The binder covered a surface of a DUF3887 domain-containing protein from Methanolinea sp. SDB in which helices lie beside a group of strands. The binder was a 113-residue nanobody, and each step mutated the best design so far, the parent. All structures and binding changes were computational predictions, not measurements.

Target: MIAFADPVTDNLMQGFSENNYTLYSRDFSVQMREGLDESVFEENRAMILSKIGPYVSRGDPVVTESGEYLIVRYPGEFVQEKDVEIRVVFRKGDDSHQVYGLWFNSPKLRS

Starting nanobody: DVQLQASGGGSVQAGGSLRLSCVASQNILQMFKLGWYRQVPGSQRERVALILGRRTEYAGSVEGRFTISRDNAKNSIYLQMNNLKPEDSAVYYCRARDPFSYWGQGTQVTVSS

This is the structural model for those sequences.
Amino acid sequence: MIAFADPVTDNLMQGFSENNYTLYSRDFSVQMREGLDESVFEENRAMILSKIGPYVSRGDPVVTESGEYLIVRYPGEFVQEKDVEIRVVFRKGDDSHQVYGLWFNSPKLRS
Amino acid sequence: DVQLQASGGGSVQAGGSLRLSCVASQNILQMFKLGWYRQVPGSQRERVALILGRRTEYAGSVEGRFTISRDNAKNSIYLQMNNLKPEDSAVYYCRARDPFSYWGQGTQVTVSS
Repeated sequence: MIAFADPVTDNLMQGFSENNYTLYSRDFSVQMREGLDESVFEENRAMILSKIGPYVSRGDPVVTESGEYLIVRYPGEFVQEKDVEIRVVFRKGDDSHQVYGLWFNSPKLRS
Repeated sequence: DVQLQASGGGSVQAGGSLRLSCVASQNILQMFKLGWYRQVPGSQRERVALILGRRTEYAGSVEGRFTISRDNAKNSIYLQMNNLKPEDSAVYYCRARDPFSYWGQGTQVTVSS
């Protein structure tokens, strides 16, 4: 079940790194695309880069459940902050493995 | 968790204006779905205004009179309410949904005829 999360996350982080919305949004649900279109992506990416720098790598995730969602939390390293949580939200039983949420969390991003 | 705190409600005569504010406990740049809802006792909360990425949407009953906006530097969401009518009286709630819902505490708006 969670085996699909790693490739989905690696793909979206590649899109993030390359400033490539088509790649970044490949697995977005319709709901996700509605809020996070290309112009919002560009603004959000710029903010993240300004606070924590480029993405470097991720570790293995921890998975938690919340209602009908699976929350997959990756420890992530960025050039200017090593302890960034990359949170990717999937829906239980969704065999298409769509992304319903994406959040980067760290002390620098919260300030 | 994100905490939201709404304010700016009060009493006003019909035709008047109010500006509601909602302050978030953290940076809202990653919040793409923001909104204002309202509720009259005994009824379900109804959607009033939404920000969906860079777009805005309004309930038909408030279109042309209300404007939702955000100020990312102040971590705030606003609802400017003009030409208020008695039927706009309600408790107003702000909401952020990315992807889980976070609700503010309500602020009362009372419009007298």

Residues are numbered sequentially along each chain, without an antibody numbering scheme. Initially, CDR1 bridged the target's helices and strands, CDR2 reached its helical residues Ser39 and Glu43, and CDR3 lay on the strands.

The first step, Gln30→Asn/Met31→Ile/Phe32→Leu/Phe100→Asp, gave a far worse predicted binder. In the parent, the CDR1 residues had engaged target Trp103, Phe104 and the helices, while CDR3 Phe100 rested against target Tyr69, Ile71 and Val89. The variant could not be placed reliably. A carboxylate on that hydrophobic patch may have been costly, but no mutation was isolated.

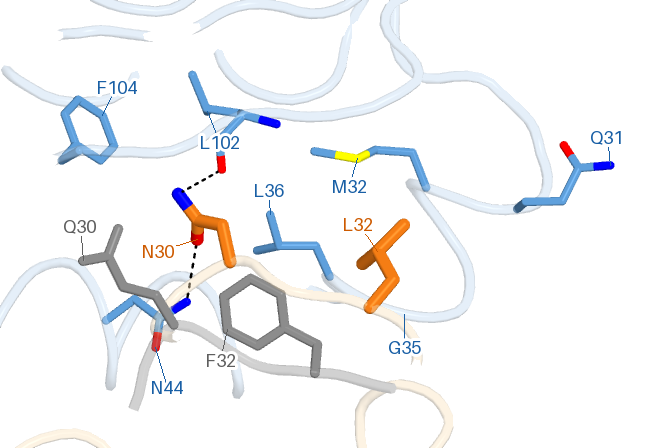
Gln30→Asn and Phe32→Leu near target Leu36, Asn44 and Phe104, with old side chains gray, new ones orange and target residues blue. In every panel, a dashed line is a polar contact in that particular model; the text goes by what most predictions agree on, which may be fewer bonds.

With Leu52→Ile/Phe100→Leu, the variant was expected to far surpass the parent, and it became the new parent. In CDR2, Ile52 packed against target Glu34, which leucine had only grazed, while Leu100 retained just target Ile71. CDR1 also rearranged: Asn27 took over from Gln30 in hydrogen bonding to the target's Phe104 backbone and bonded to target Trp103. Either mutation could have driven the gain.

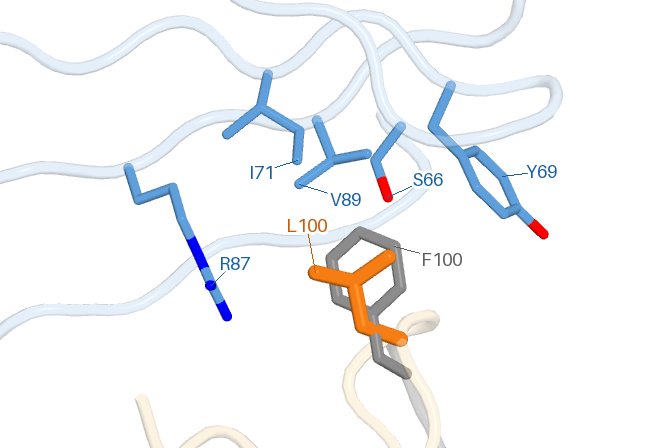
Phe100→Leu beside target Tyr69, Ile71 and Val89.

Predicted binding of the Ile52→Arg variant was severely impaired. Arginine replaced the packing on target Glu34 with a salt bridge, and binder Gln30 lost its hydrogen bond to target Asn44. The ion pair apparently did not compensate for losing a compact, branched side chain.

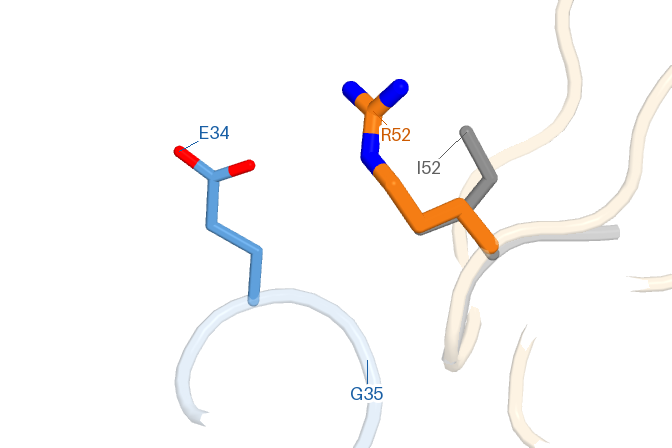
Ile52→Arg beside target Glu34 and Gly35.

Gly53→Ala produced a much worse binder in the model. Both residues at this CDR2 position only brushed target Glu34, Gly35 and Val40, so local contacts did not explain the loss. However, binder Asn27 lost its bonds to target Trp103 and Phe104, suggesting that glycine permitted a loop shape that seated the whole nanobody.

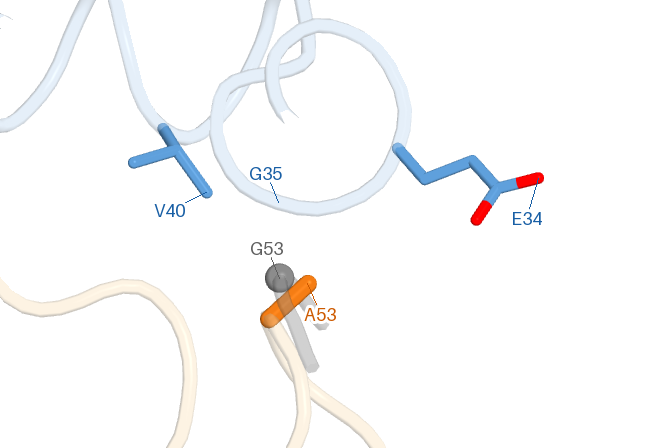
Gly53→Ala near target Glu34, Gly35 and Val40.

Given Met31→Ile/Phe32→Trp/Ile52→Val/Arg54→Lys, the variant was expected to roughly equal the parent, which was retained. Ile31 gave up target Trp103, whereas Trp32 exchanged target Leu36 for Gln31 and hydrogen bonded to the target's Tyr100 backbone. Val52 still packed on target Glu34, and Lys54 kept the salt bridge to target Glu43 but not the hydrogen bonds to Ser39. Gains and losses may have cancelled.

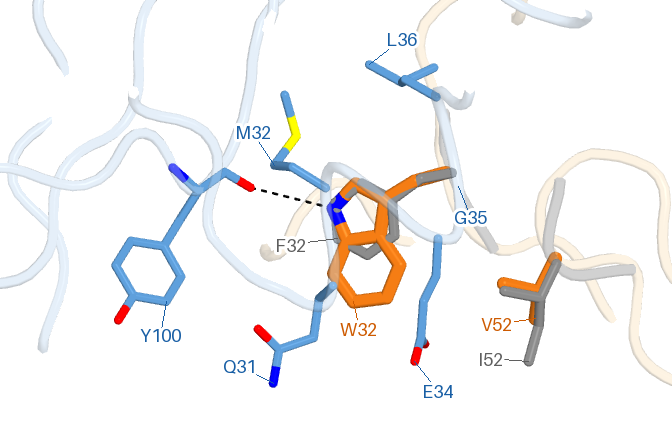
Phe32→Trp and Ile52→Val near target Gln31, Glu34 and Tyr100.

Modelled binding was impaired by Asp98→Glu in CDR3. Aspartate had formed a salt bridge with target Arg87; glutamate lost it and merely skimmed target Leu102 and Trp103. Binder Tyr102 also lost its hydrogen bond to that arginine. Because the charge was unchanged, the extra methylene probably misplaced the carboxylate.

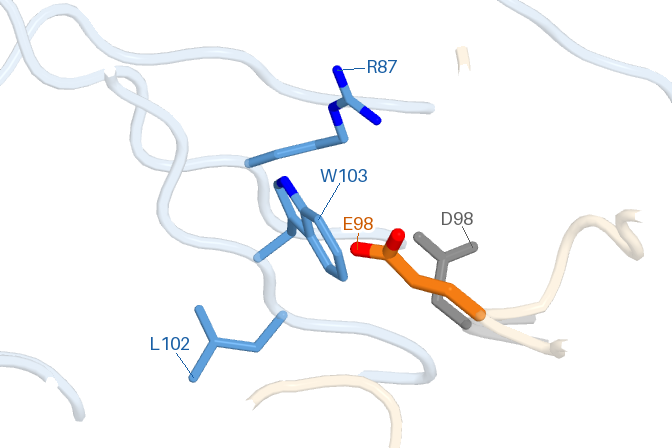
Asp98→Glu near target Arg87, Leu102 and Trp103.

Leu29→Asn/Phe32→Pro/Leu100→Phe/Tyr102→Arg yielded a far worse predicted binder. In CDR1, Asn29 stopped packing on target Asn44, and Pro32 kept target Gly35 but lost Met32 and Leu36. Phe100 added target Val89, while Arg102 lost the tyrosine's hydrogen bond to target Arg87. Reduced packing on the helices and a positive charge near that arginine were both plausible causes.

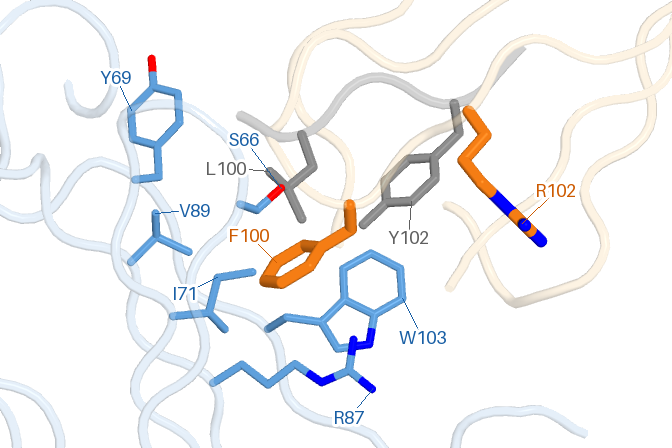
Leu100→Phe and Tyr102→Arg near target Ile71, Arg87 and Val89.

With Gln26→Tyr in CDR1, the variant was expected to fall short of the parent. Tyrosine kept the packing on target Trp103 and Arg110 and added Asn105, but neighboring binder Asn27 lost its hydrogen bonds to target Trp103 and Phe104. In this parent, the ring seemed to gain contact at the expense of the loop's arrangement.

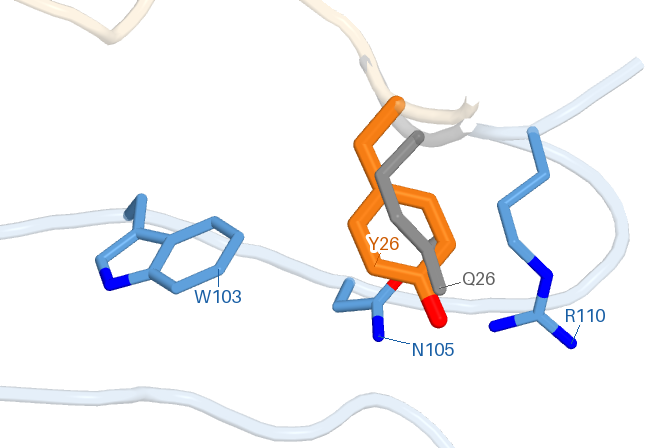
Gln26→Tyr beside target Trp103, Asn105 and Arg110.

In predicted binding, the Leu29→Arg/Pro99→Leu variant was greatly impaired, and its pose shifted. Arg29 stayed on target Met47 but lost Asn44 and approached the like charge of target Lys51. In CDR3, Leu99 kept none of the proline's packing on target Tyr69, Val89 and Tyr100. Charge repulsion, the loss of proline's rigidity, or both could have been responsible.

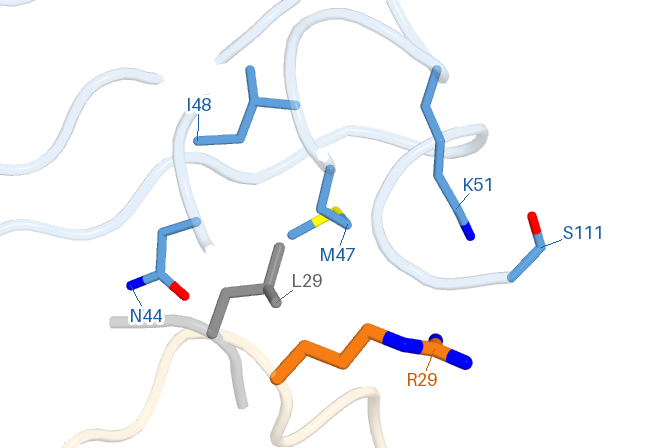
Leu29→Arg near target Asn44, Met47 and Lys51.

Gln26→Phe made a worse binder by prediction. The ring packed on target Trp103 but not Arg110, and binder Asn27 again lost its bonds to target Trp103 and Phe104. The resemblance to tyrosine suggested that this parent was disturbed by the ring itself, with or without a hydroxyl.

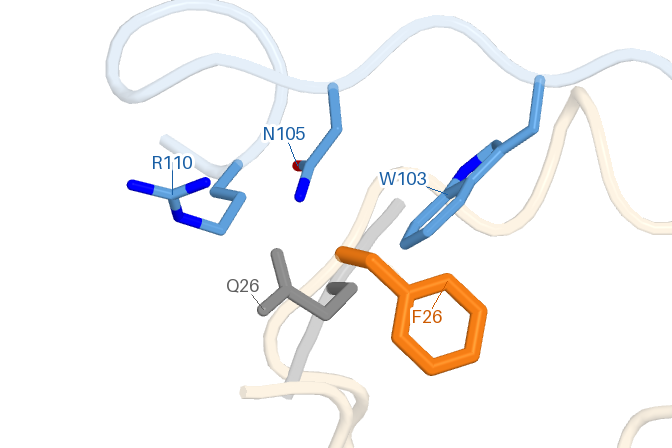
Gln26→Phe beside target Trp103, Asn105 and Arg110.

Given Leu29→Ala/Ile52→Phe, binding was expected to fall below the parent's. Ala29 preserved the backbone hydrogen bond to target Asn44 but no longer packed on that residue or Met47. Phe52 extended from target Glu34 to Gln31 and Gly35. The broader CDR2 contact either failed to offset the truncated leucine or was itself unfavorable.

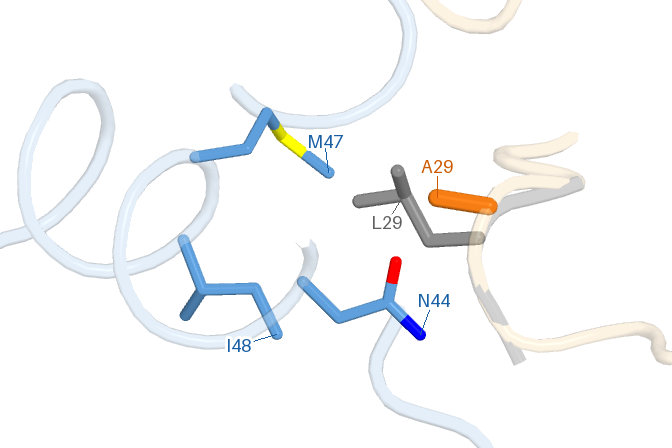
Leu29→Ala near target Asn44, Met47 and Ile48.

Computed binding of the Phe32→Ile variant was improved, and it became the parent. Isoleucine kept target Met32 while relinquishing Gly35 and Leu36. Binder Gln30 now packed on target Leu36 and hydrogen bonded to the target's Leu102 backbone, and binder Leu100 reached target Tyr69, although binder Met31 left target Trp103. The smaller, branched side chain may have let its neighbors settle more closely.

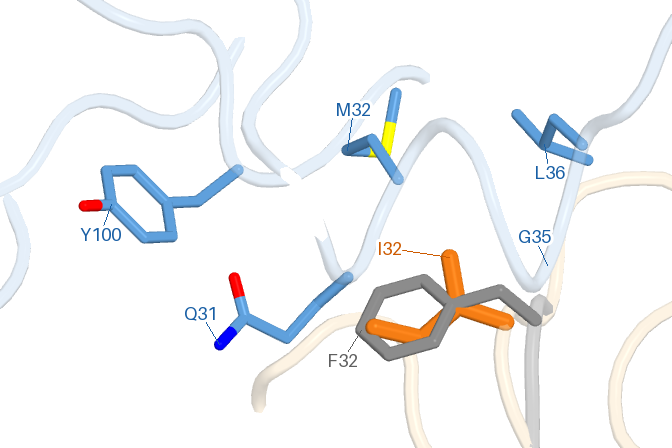
Phe32→Ile near target Met32, Gly35 and Leu36.

Arg54→His brought essentially no change in predicted binding and was not adopted. Histidine replaced the salt bridge to target Glu43 with a hydrogen bond, while still bonding to target Ser39 and packing on Val40. This CDR2 position thus appeared to tolerate a polar partner without a full positive charge.

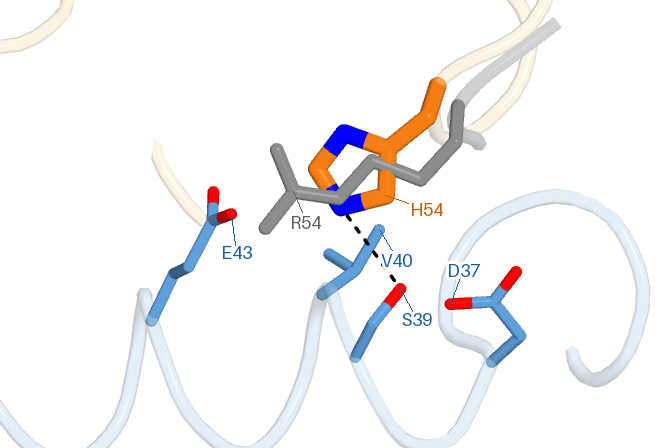
Arg54→His beside target Ser39, Val40 and Glu43.

With Gln26→Phe/Met31→Phe/Lys33→Ser/Leu100→Phe, the variant was expected to surpass the parent, and it was carried forward. Phe26 packed on target Trp103 and Asn105, Phe31 made only glancing contact, and position 33 had no lasting contact before or after. Phe100 spread from target Tyr69 across Ser66, Ile71, Arg87 and Val89. Binder Asn27 traded its bonds to target Trp103 and Phe104 for one to Asn44, so the earlier arrangement was evidently dispensable here. The wider CDR3 packing was a plausible contributor, but no mutation could be credited alone.

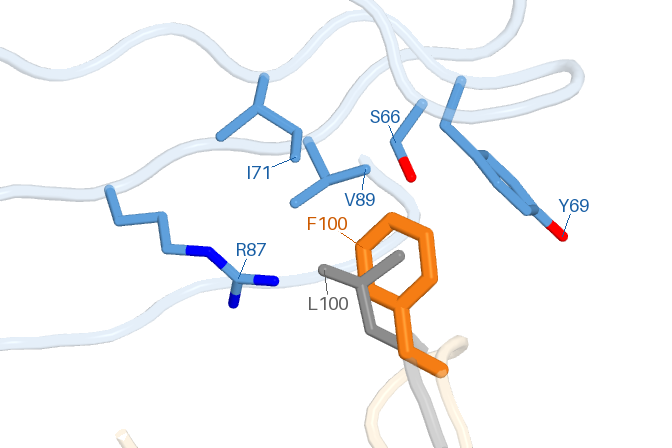
Leu100→Phe among target Ser66, Tyr69, Ile71, Arg87 and Val89.

Predicted binding of the Asp98→Trp variant was impaired. The indole packed broadly on target Arg87, Val89, Gly101, Leu102 and Trp103, but sacrificed the salt bridge to Arg87 and the hydrogen bond to Trp103. Together with the glutamate result, this suggested that a precisely placed carboxylate mattered more than contact area.

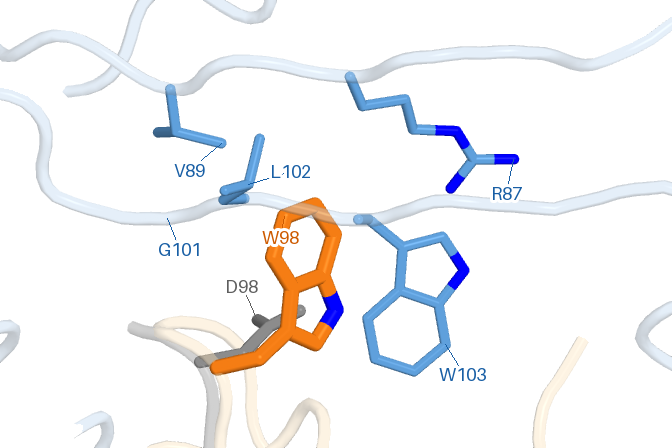
Asp98→Trp near target Arg87, Val89 and Trp103.

Asp98→Phe/Phe100→Leu gave a far worse modelled binder. Phe98 packed on target Trp103 without the aspartate's polar bonds, and Leu100 retreated to target Tyr69 alone. Binder Asn27 and Gln30 also lost their hydrogen bonds to target Asn44. Weakening both CDR3 contacts probably loosened CDR1 as well.

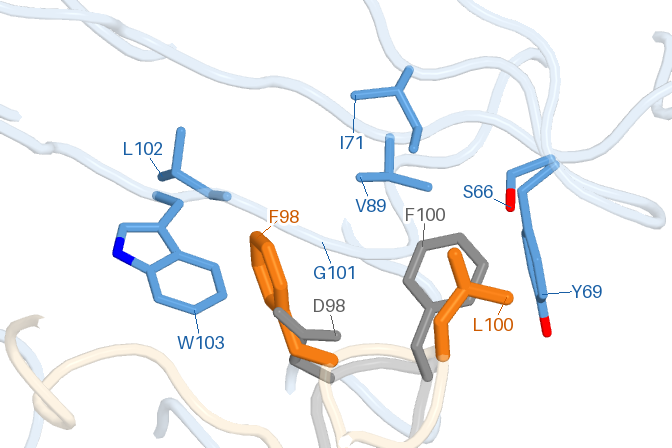
Phe100→Leu and Asp98→Phe near target Tyr69, Ile71 and Trp103.

Given Arg54→Trp/Phe100→Ala, the variant was expected to fall far short of the parent, and no dependable pose emerged. Arg54 had contacted target Asp37 and Ser39, while Phe100 had covered the hydrophobic strand patch. Removing that ring was a likely cause, although the bulk of Trp54 could not be excluded.

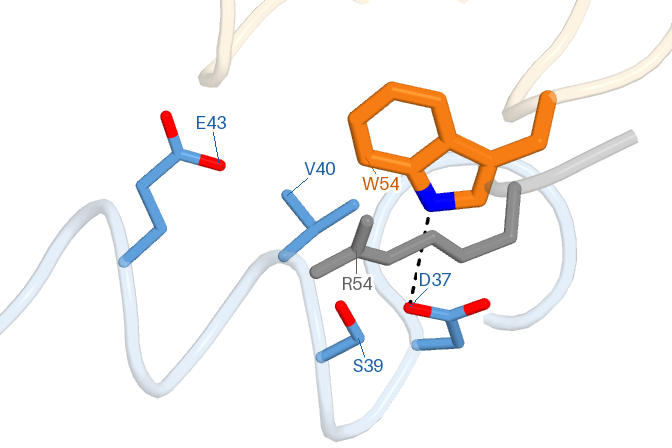
Arg54→Trp near target Asp37, Ser39 and Glu43.

The best design overall came from step 14, with a confidently modelled interface and far better predicted binding than the start. It carried Gln26→Phe/Met31→Phe/Phe32→Ile/Lys33→Ser/Leu52→Ile, and position 100 had returned to phenylalanine.

Final nanobody: DVQLQASGGGSVQAGGSLRLSCVASFNILQFISLGWYRQVPGSQRERVALIIGRRTEYAGSVEGRFTISRDNAKNSIYLQMNNLKPEDSAVYYCRARDPFSYWGQGTQVTVSS

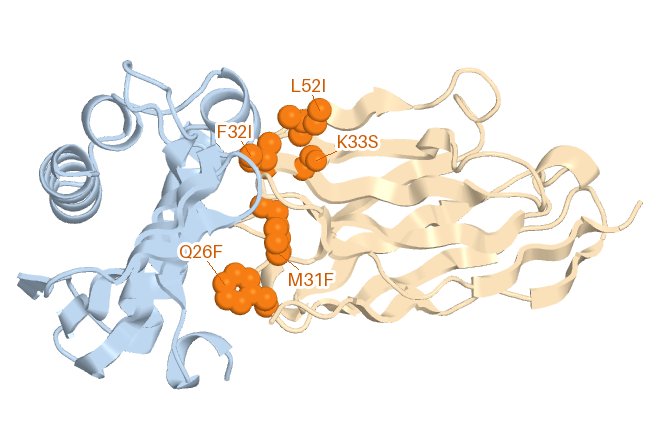
The final complex, with the target pale blue, the binder pale orange and side chains that differ from the start as orange spheres.

On the target's strands, the predictions favored a short acidic side chain at binder position 98, facing target Arg87 and Trp103, followed by Pro99 and a large hydrophobic residue at 100 over target Tyr69, Ile71 and Val89. Leucine and phenylalanine each served at 100 in improved designs, whereas both variants with aspartate or alanine there, each also mutated elsewhere, lacked a reliable pose.

Along the helices, the predictions favored compact, branched side chains at binder positions 32 and 52, against target Met32 and Glu34, and glycine at 53. Binder Leu29 on target Met47 and binder Gln30 between target Asn44 and Phe104 also carried the interface, although they and Pro99 were only replaced in combinations. Binder position 54 accepted arginine or histidine, and phenylalanine at 26 was carried forward only alongside other mutations. The clearest changes to avoid were arginine at 52, even a methyl group at 53, and a longer or aromatic residue at 98.